# Minibinder design against a Gracilibacillus competence protein

A glutamine near the end of a helix was the most distinctive residue of the target site: the starting binder both packed against it and hydrogen-bonded to it. The target was a competence protein from Gracilibacillus, or possibly one domain of it, and the binder had 68 residues. Every structure and outcome here was computed, and none was measured.

Target sequence: MTTIYRITDKTLAILPKRDVHVRTEIIEMEQEIDHTSAPFQIIKENCIHYGANYEGRKKSVQHHLDFHQKTPIPMAVSKGLYAIPTESPHNYDCSWLFFHGIKDTFLQPDGLPAVRLINERILNIDISLYTLQTQYDRAGMCKVVFEQLDE

Starting binder sequence: MEKELEELFKGMTEEEIAEYMARQGVSNPNAVLKALALFKIGYSPEAVQDILNKAKELAARERARRRQ

Modelled complex:
Amino acid sequence: MTTIYRITDKTLAILPKRDVHVRTEIIEMEQEIDHTSAPFQIIKENCIHYGANYEGRKKSVQHHLDFHQKTPIPMAVSKGLYAIPTESPHNYDCSWLFFHGIKDTFLQPDGLPAVRLINERILNIDISLYTLQTQYDRAGMCKVVFEQLDE
Amino acid sequence: MEKELEELFKGMTEEEIAEYMARQGVSNPNAVLKALALFKIGYSPEAVQDILNKAKELAARERARRRQ
Repeated sequence: MTTIYRITDKTLAILPKRDVHVRTEIIEMEQEIDHTSAPFQIIKENCIHYGANYEGRKKSVQHHLDFHQKTPIPMAVSKGLYAIPTESPHNYDCSWLFFHGIKDTFLQPDGLPAVRLINERILNIDISLYTLQTQYDRAGMCKVVFEQLDE
Repeated sequence: MEKELEELFKGMTEEEIAEYMARQGVSNPNAVLKALALFKIGYSPEAVQDILNKAKELAARERARRRQ
């Protein structure tokens, strides 16, 4: 029996964990939740919940913006939910961030790239700062475009 | 068409772009094509959203004026 996690505007990040039973740490505005489903499974399930599967959403972004790799996903345009993968979604190291949940991206004093969430939590993401910033900007472009399409 | 929009917008201020968009129409697909052109010439998503919001505001004022 697997409980279903519902992504909302409280959801800031969905992170992989290296554990046999707990596959995911979900960071919300005011709490952290462990979950048995893998990050990508949670993403796919919530895509269906909000009205279209993951692949269709990915193809729509590819069509309008030509983002073919690490494609940001407009999960629920009316709710401002844009999911941002840090790697290929099929990579077990892939984290998922949400556009509304990112305060900024930066290099820590030790040179490690990081994301600051709007609840002030700092995440170390093992990808370059350039890639983090690129993914954030691409999600911002998705927001601009898909809000126009939704009108 | 995107390339032509890119060259046009390079010669304009953000206010001029918003005025242009308000006159040409702010509905998709025209708004999407213009947003893509602005991305290509280096505008940030935030700046593009601001330009779109201004264009919609200008278009709304013109509609309200015409109904009087």

That glutamine was target Q148. The binder's third and fourth helices lay against the target helix carrying it, which also presented hydrophobic M141, V144 and V145. Each candidate was made from the working design, the best up to that point, and compared with it.

1. K56Y replaced a fourth-helix lysine that hydrogen-bonded to target Q148 and formed a salt bridge with E151. The candidate was predicted to bind far worse and was dropped. It had no reliable pose. Tyrosine lacks the positive charge that paired with E151, which may have contributed.

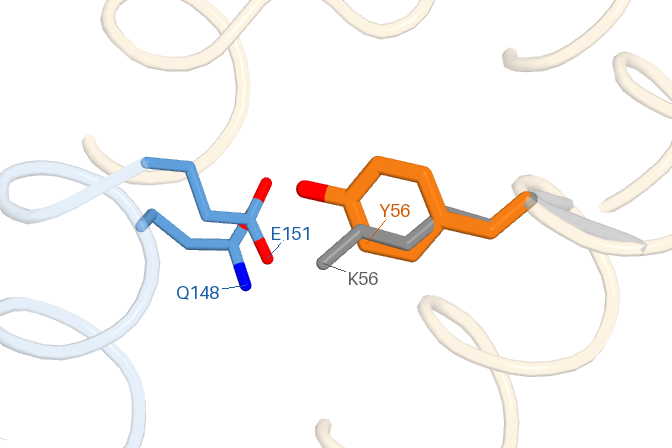
K56Y overlaid on the earlier pose near target Q148 and E151, with the old side chain gray, the new one orange and target residues blue. Throughout, dashed lines are the polar contacts of just the one model drawn; the text follows the consensus of the predictions, so the two can differ.

2. F39M/Q49F changed a third-helix phenylalanine resting on target M141 and V144, and a fourth-helix glutamine that grazed V144, E147 and Q148. The prediction was a large regression. No dependable complex emerged, and the loss of one ring could not be separated from the addition of the other.

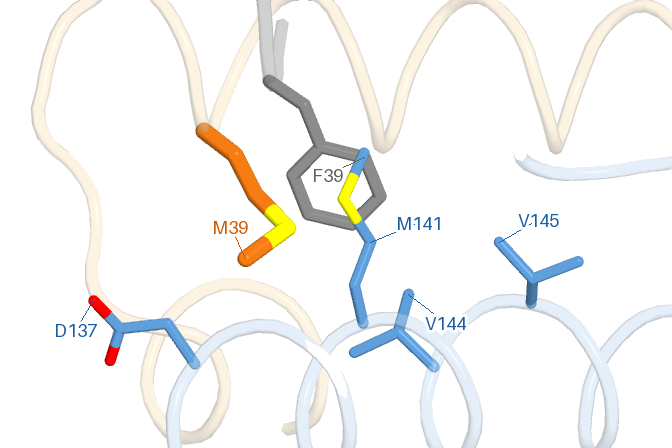
F39M beside target D137, M141, V144 and V145.

3. V48Y enlarged a fourth-helix valine that brushed target V144. As a result, predicted affinity decreased sharply. The binder's placement became uncertain, perhaps because the ring was too bulky for the space between the helices.

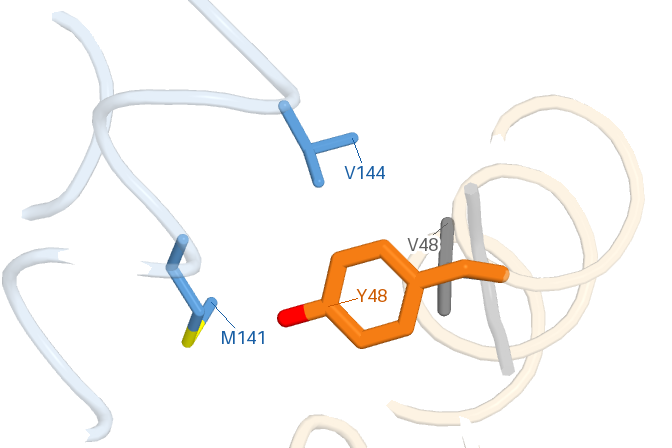
V48Y beside target M141 and V144.

4. N28Y/K56N altered a loop asparagine lying against target L149, along with the lysine that reached Q148 and E151. The expected strength of binding shrank greatly. No pose could be trusted. Asparagine at 56 is too short and neutral to reproduce the salt bridge, but either edit could have been responsible.

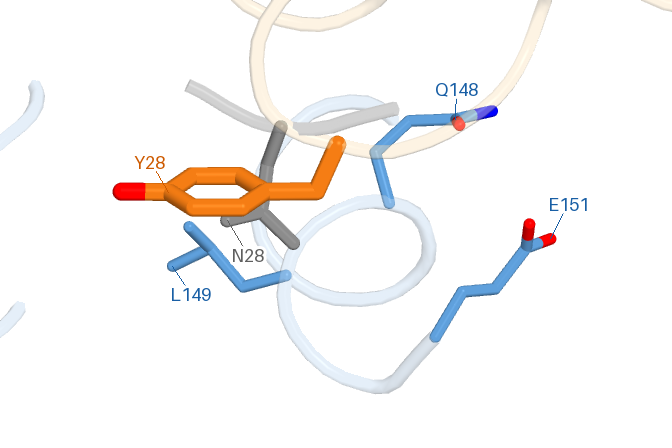
N28Y near target Q148, L149 and E151.

5. A35G removed a third-helix methyl group that only just reached target V144. Predicted affinity fell far below that of the working design. The complex was poorly defined. So small a contact hardly explained this, although glycine's flexibility may have weakened the helix.

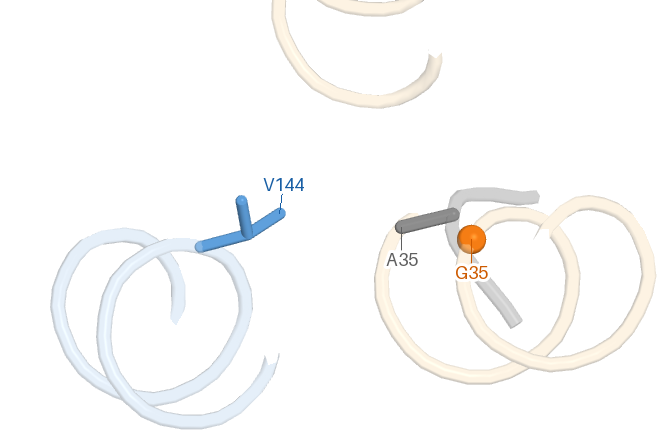
A35G beside target V144.

6. F39V/K56R changed the ring on target M141 and V144 and the lysine on Q148 and E151. In the model, this variant was seemingly a much weaker binder. It found no convincing pose. Arginine preserved the charge, so the smaller side chain at 39 was a plausible cause, though it was not tested alone.

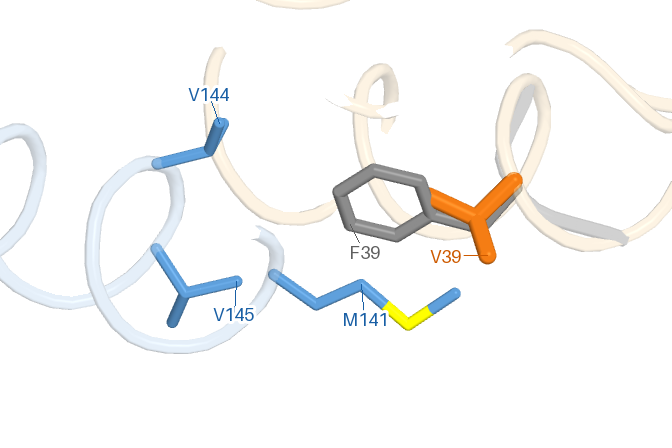
F39V overlaid on the earlier pose near target M141, V144 and V145.

7. V48A trimmed the valine that brushed target V144. The candidate was predicted to bind worse. A48 only grazed target M141, while binder F39 traded V144 for F67 and binder V32 gained V145. With both alanine and tyrosine behind it, valine seemed a suitable size here.

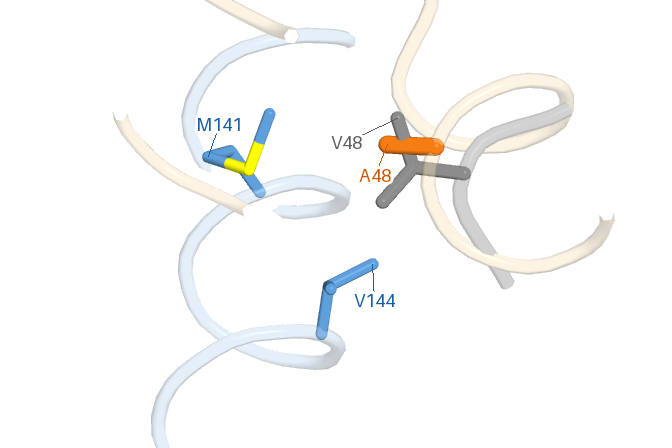
V48A beside target M141 and V144.

8. A35L/L36Y enlarged two third-helix neighbours: an alanine in light contact with target V144, and a leucine in light contact with H64, L65 and V145. The prediction was an improvement, and the pair entered the working design. L35 packed against target Q148, while Y36 lay on L65 and D66 and hydrogen-bonded to the L65 backbone. The binder's V26 backbone gained a hydrogen bond to Q148, its V32 reached V145, and its F39 exchanged V144 for F67. The larger side chains probably closed gaps, but their shares were not separated.

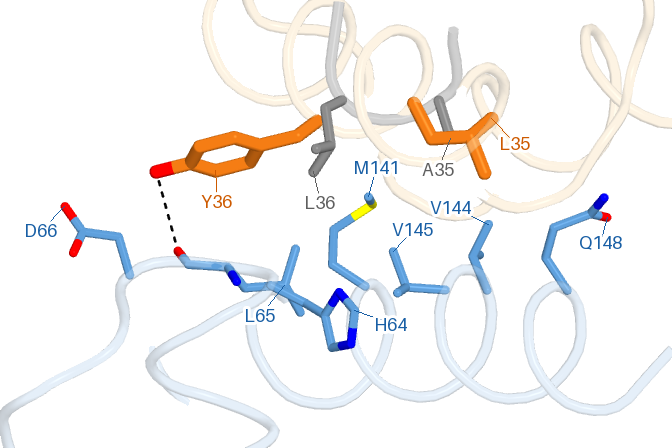
A35L/L36Y among target H64, L65, D66, V145 and Q148.

9. V32Y replaced a third-helix valine nestled against target V145 and L149. Predicted affinity decreased as a result. The binder adopted another pose, with Y32 on target F99, G140 and V144. The original hydrophobic spot probably had too little room for a ring.

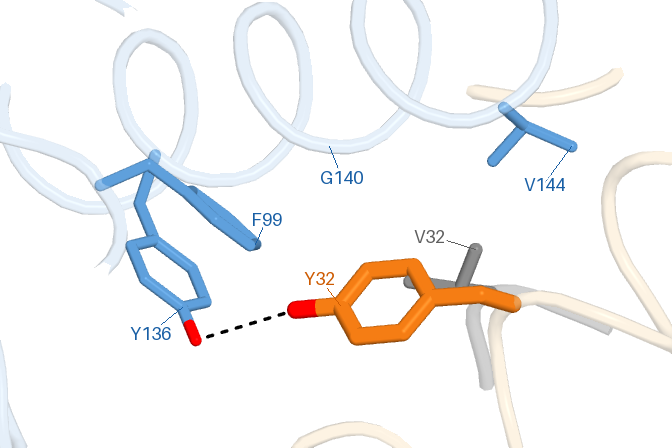
V32Y near target F99, G140 and V144, with the old binder overlaid on the new pose.

10. P45Y replaced a proline at the start of the fourth helix that sat on target D137, G140 and M141. The computed strength of binding shrank greatly, and the edit was set aside. There was no reliable pose, and the earlier contacts did not reveal why.

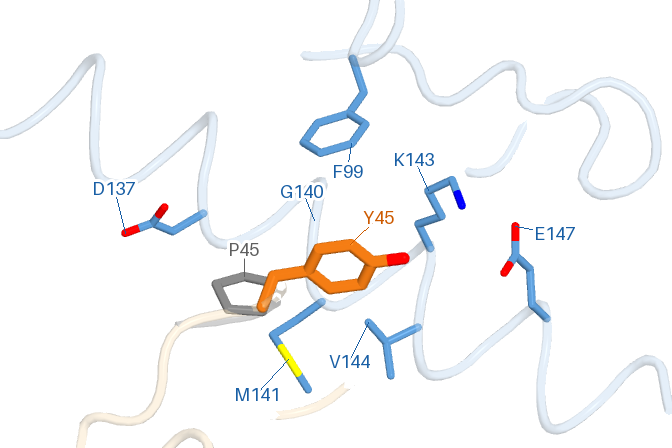
P45Y overlaid on the earlier pose near target F99, D137, G140 and M141.

11. A64L changed an alanine late in the binder's fourth helix that had no lasting contact with the target. Predicted affinity fell steeply. The binder could not be placed with confidence, a result the contacts did not explain.

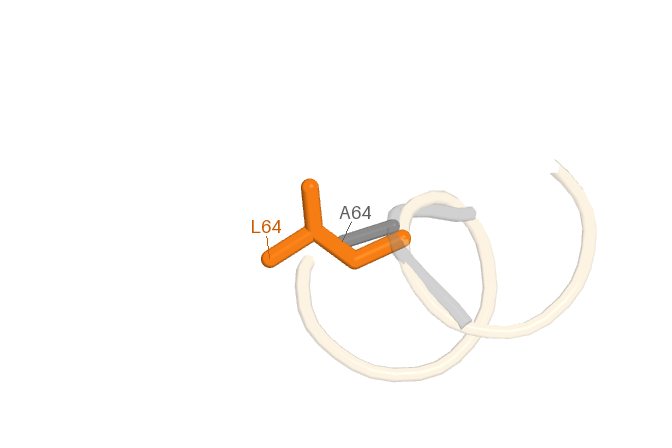
A64L overlaid on the earlier pose, with no target residue close enough to draw.

12. L35E put an acid in place of the leucine packed against target Q148. The modelled variant appeared to be a far weaker binder. Its pose was unresolved. A charge was probably costly so close to the target's hydrophobic helix face.

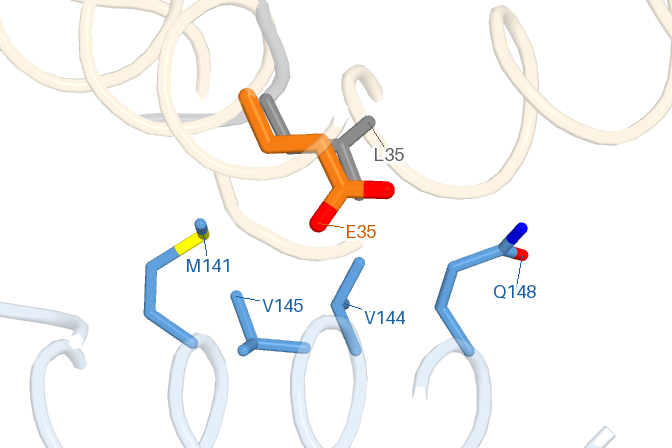
L35E overlaid on the earlier pose near target M141, V144, V145 and Q148.

13. N28Y/F39E changed two well-connected residues. N28 by now hydrogen-bonded to the side chain and backbone of target Q148 and packed on Q148 and L149, while F39 lay on F67, D137 and M141. The candidate was predicted to bind far worse. No credible complex formed. Losing the amide or placing an acid near D137 could each have hurt.

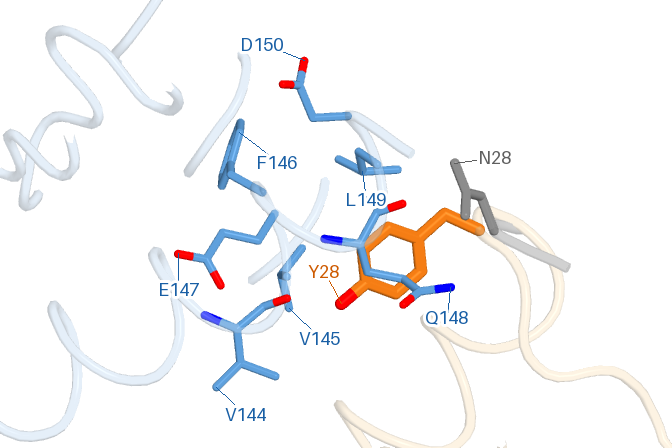
N28Y overlaid on the earlier pose near target V145, Q148 and L149.

14. A31Y/K56T altered a third-helix alanine against target Q148 and the lysine that bound Q148 and E151. The model showed a large regression. In a different pose, Y31 packed on target F99 and Y136 and hydrogen-bonded to D137, while T56 merely skimmed Q133. Added bulk, the lost salt bridge or both may have displaced the binder.

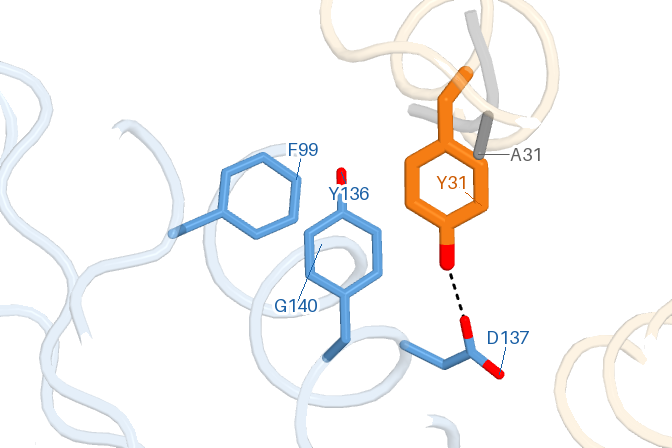
A31Y near target F99, Y136 and D137, with the old binder overlaid on the new pose.

15. N28T/F39Q replaced the asparagine on target Q148 and L149 and the ring on F67, D137 and M141. Predicted affinity decreased heavily as a result. The pose was again uncertain. Threonine may not have matched the amide's hydrogen bonds, and glutamine offered less hydrophobic surface, but neither effect was isolated.

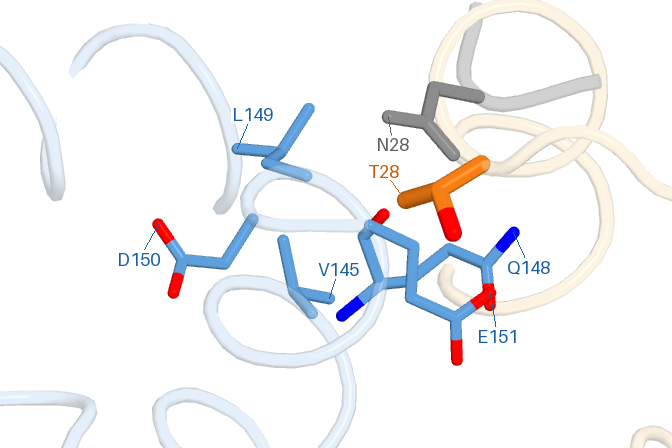
N28T overlaid on the earlier pose near target Q148 and L149.

16. L35I/E46P changed the leucine on target Q148 and a fourth-helix glutamate with no consistent target contact. The expected strength of binding shrank drastically. No firm pose resulted. Isoleucine's branching near the backbone or a second consecutive proline might have disturbed the fit.

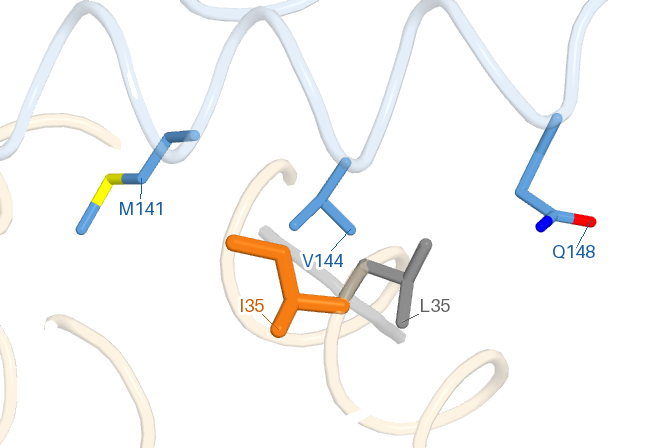
L35I beside target M141, V144 and Q148.

17. F9L/Y36L changed a first-helix phenylalanine that stayed clear of the target, and the tyrosine that lay on target L65 and D66 and bonded to the L65 backbone. Predicted affinity fell a long way. The binder shifted, bringing L36 onto target V144 and Q148, while L9 remained out of contact. Losing the polar link at 36 was a likely cause, though F9L could have affected the fold.

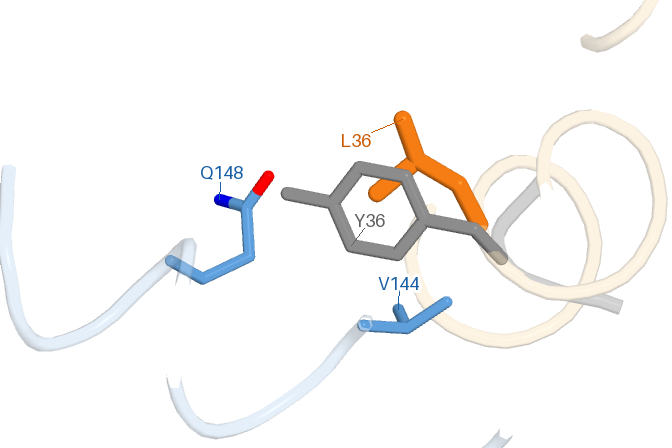
Y36L near target V144 and Q148, with the old binder overlaid on the new pose.

18. Y36K changed that same tyrosine on target L65 and D66. The modelled variant was seemingly a stronger binder and became the working design. K36 still packed on L65 and formed a salt bridge with D66, and binder L35 gained target V145. Lysine likely suited this spot by combining a hydrocarbon stem with a charge complementary to the loop's aspartate.

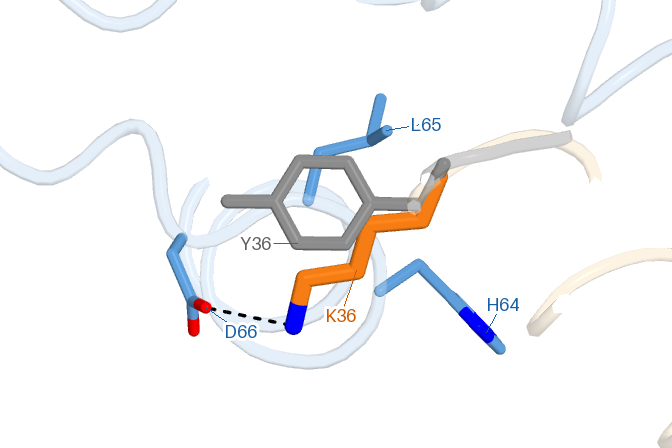
Y36K beside target H64, L65 and D66.

19. P45Y/E46A changed the proline on target D137, G140 and M141 and the neighbouring glutamate, which had no regular partner on the target. The candidate was predicted to bind better and was kept. Y45 retained the proline's contacts, added target F99 and made a backbone hydrogen bond to D137. A46 stayed off the target, and binder F39 gained R138. The ring probably extended the packing, but P45Y alone had fared badly in candidate 10, so the gain may have depended on E46A, K36 or both.

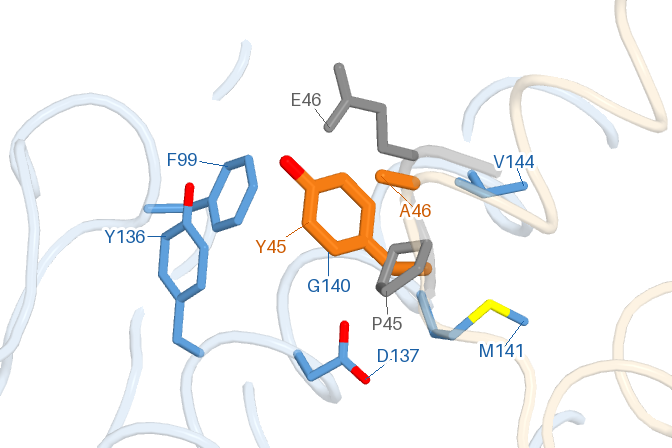
P45Y/E46A near target F99, D137, G140 and M141.

The best design overall was candidate 19, which differed from the start by A35L/L36K/P45Y/E46A. It was predicted to bind far better than the starting design, with a confidently modelled interface.

Final binder sequence: MEKELEELFKGMTEEEIAEYMARQGVSNPNAVLKLKALFKIGYSYAAVQDILNKAKELAARERARRRQ

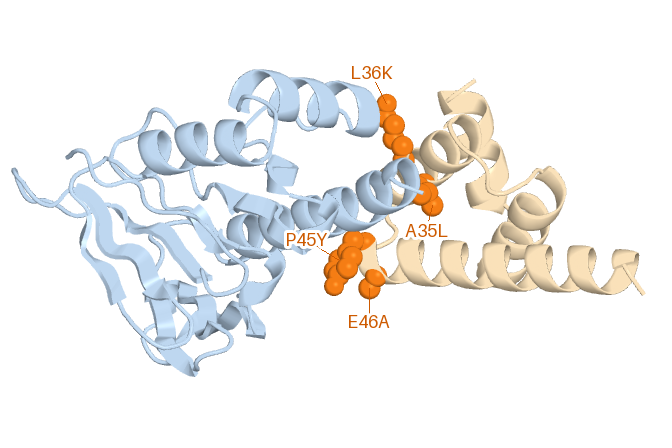
The final complex, with the target pale blue, the binder pale orange and side chains that differ from the start as orange spheres.

## What the predictions favored for this target

Around target Q148, the predictions favored hydrogen bonds from the binder's V26 backbone, N28 and K56, with K56 also pairing with target E151. Along the hydrophobic face, they favored valine at binder 32 against V145 and L149, leucine at 35 against Q148, phenylalanine at 39 between F67 and M141, and valine at 48 against M141. The support for N28 and F39 came only from paired edits.

Target D66 was best met by positive charge, supplied by binder K36 and K40, although binder E2 remained close by with a like charge. Tyrosine at binder 45, reaching target F99, was favored only alongside A46 and K36.

The predictions argued against tyrosine at binder 32, 48 or 56, alanine at 48, and glycine or glutamate at 35. Every candidate that replaced N28, F39 or K56 was predicted to bind far worse.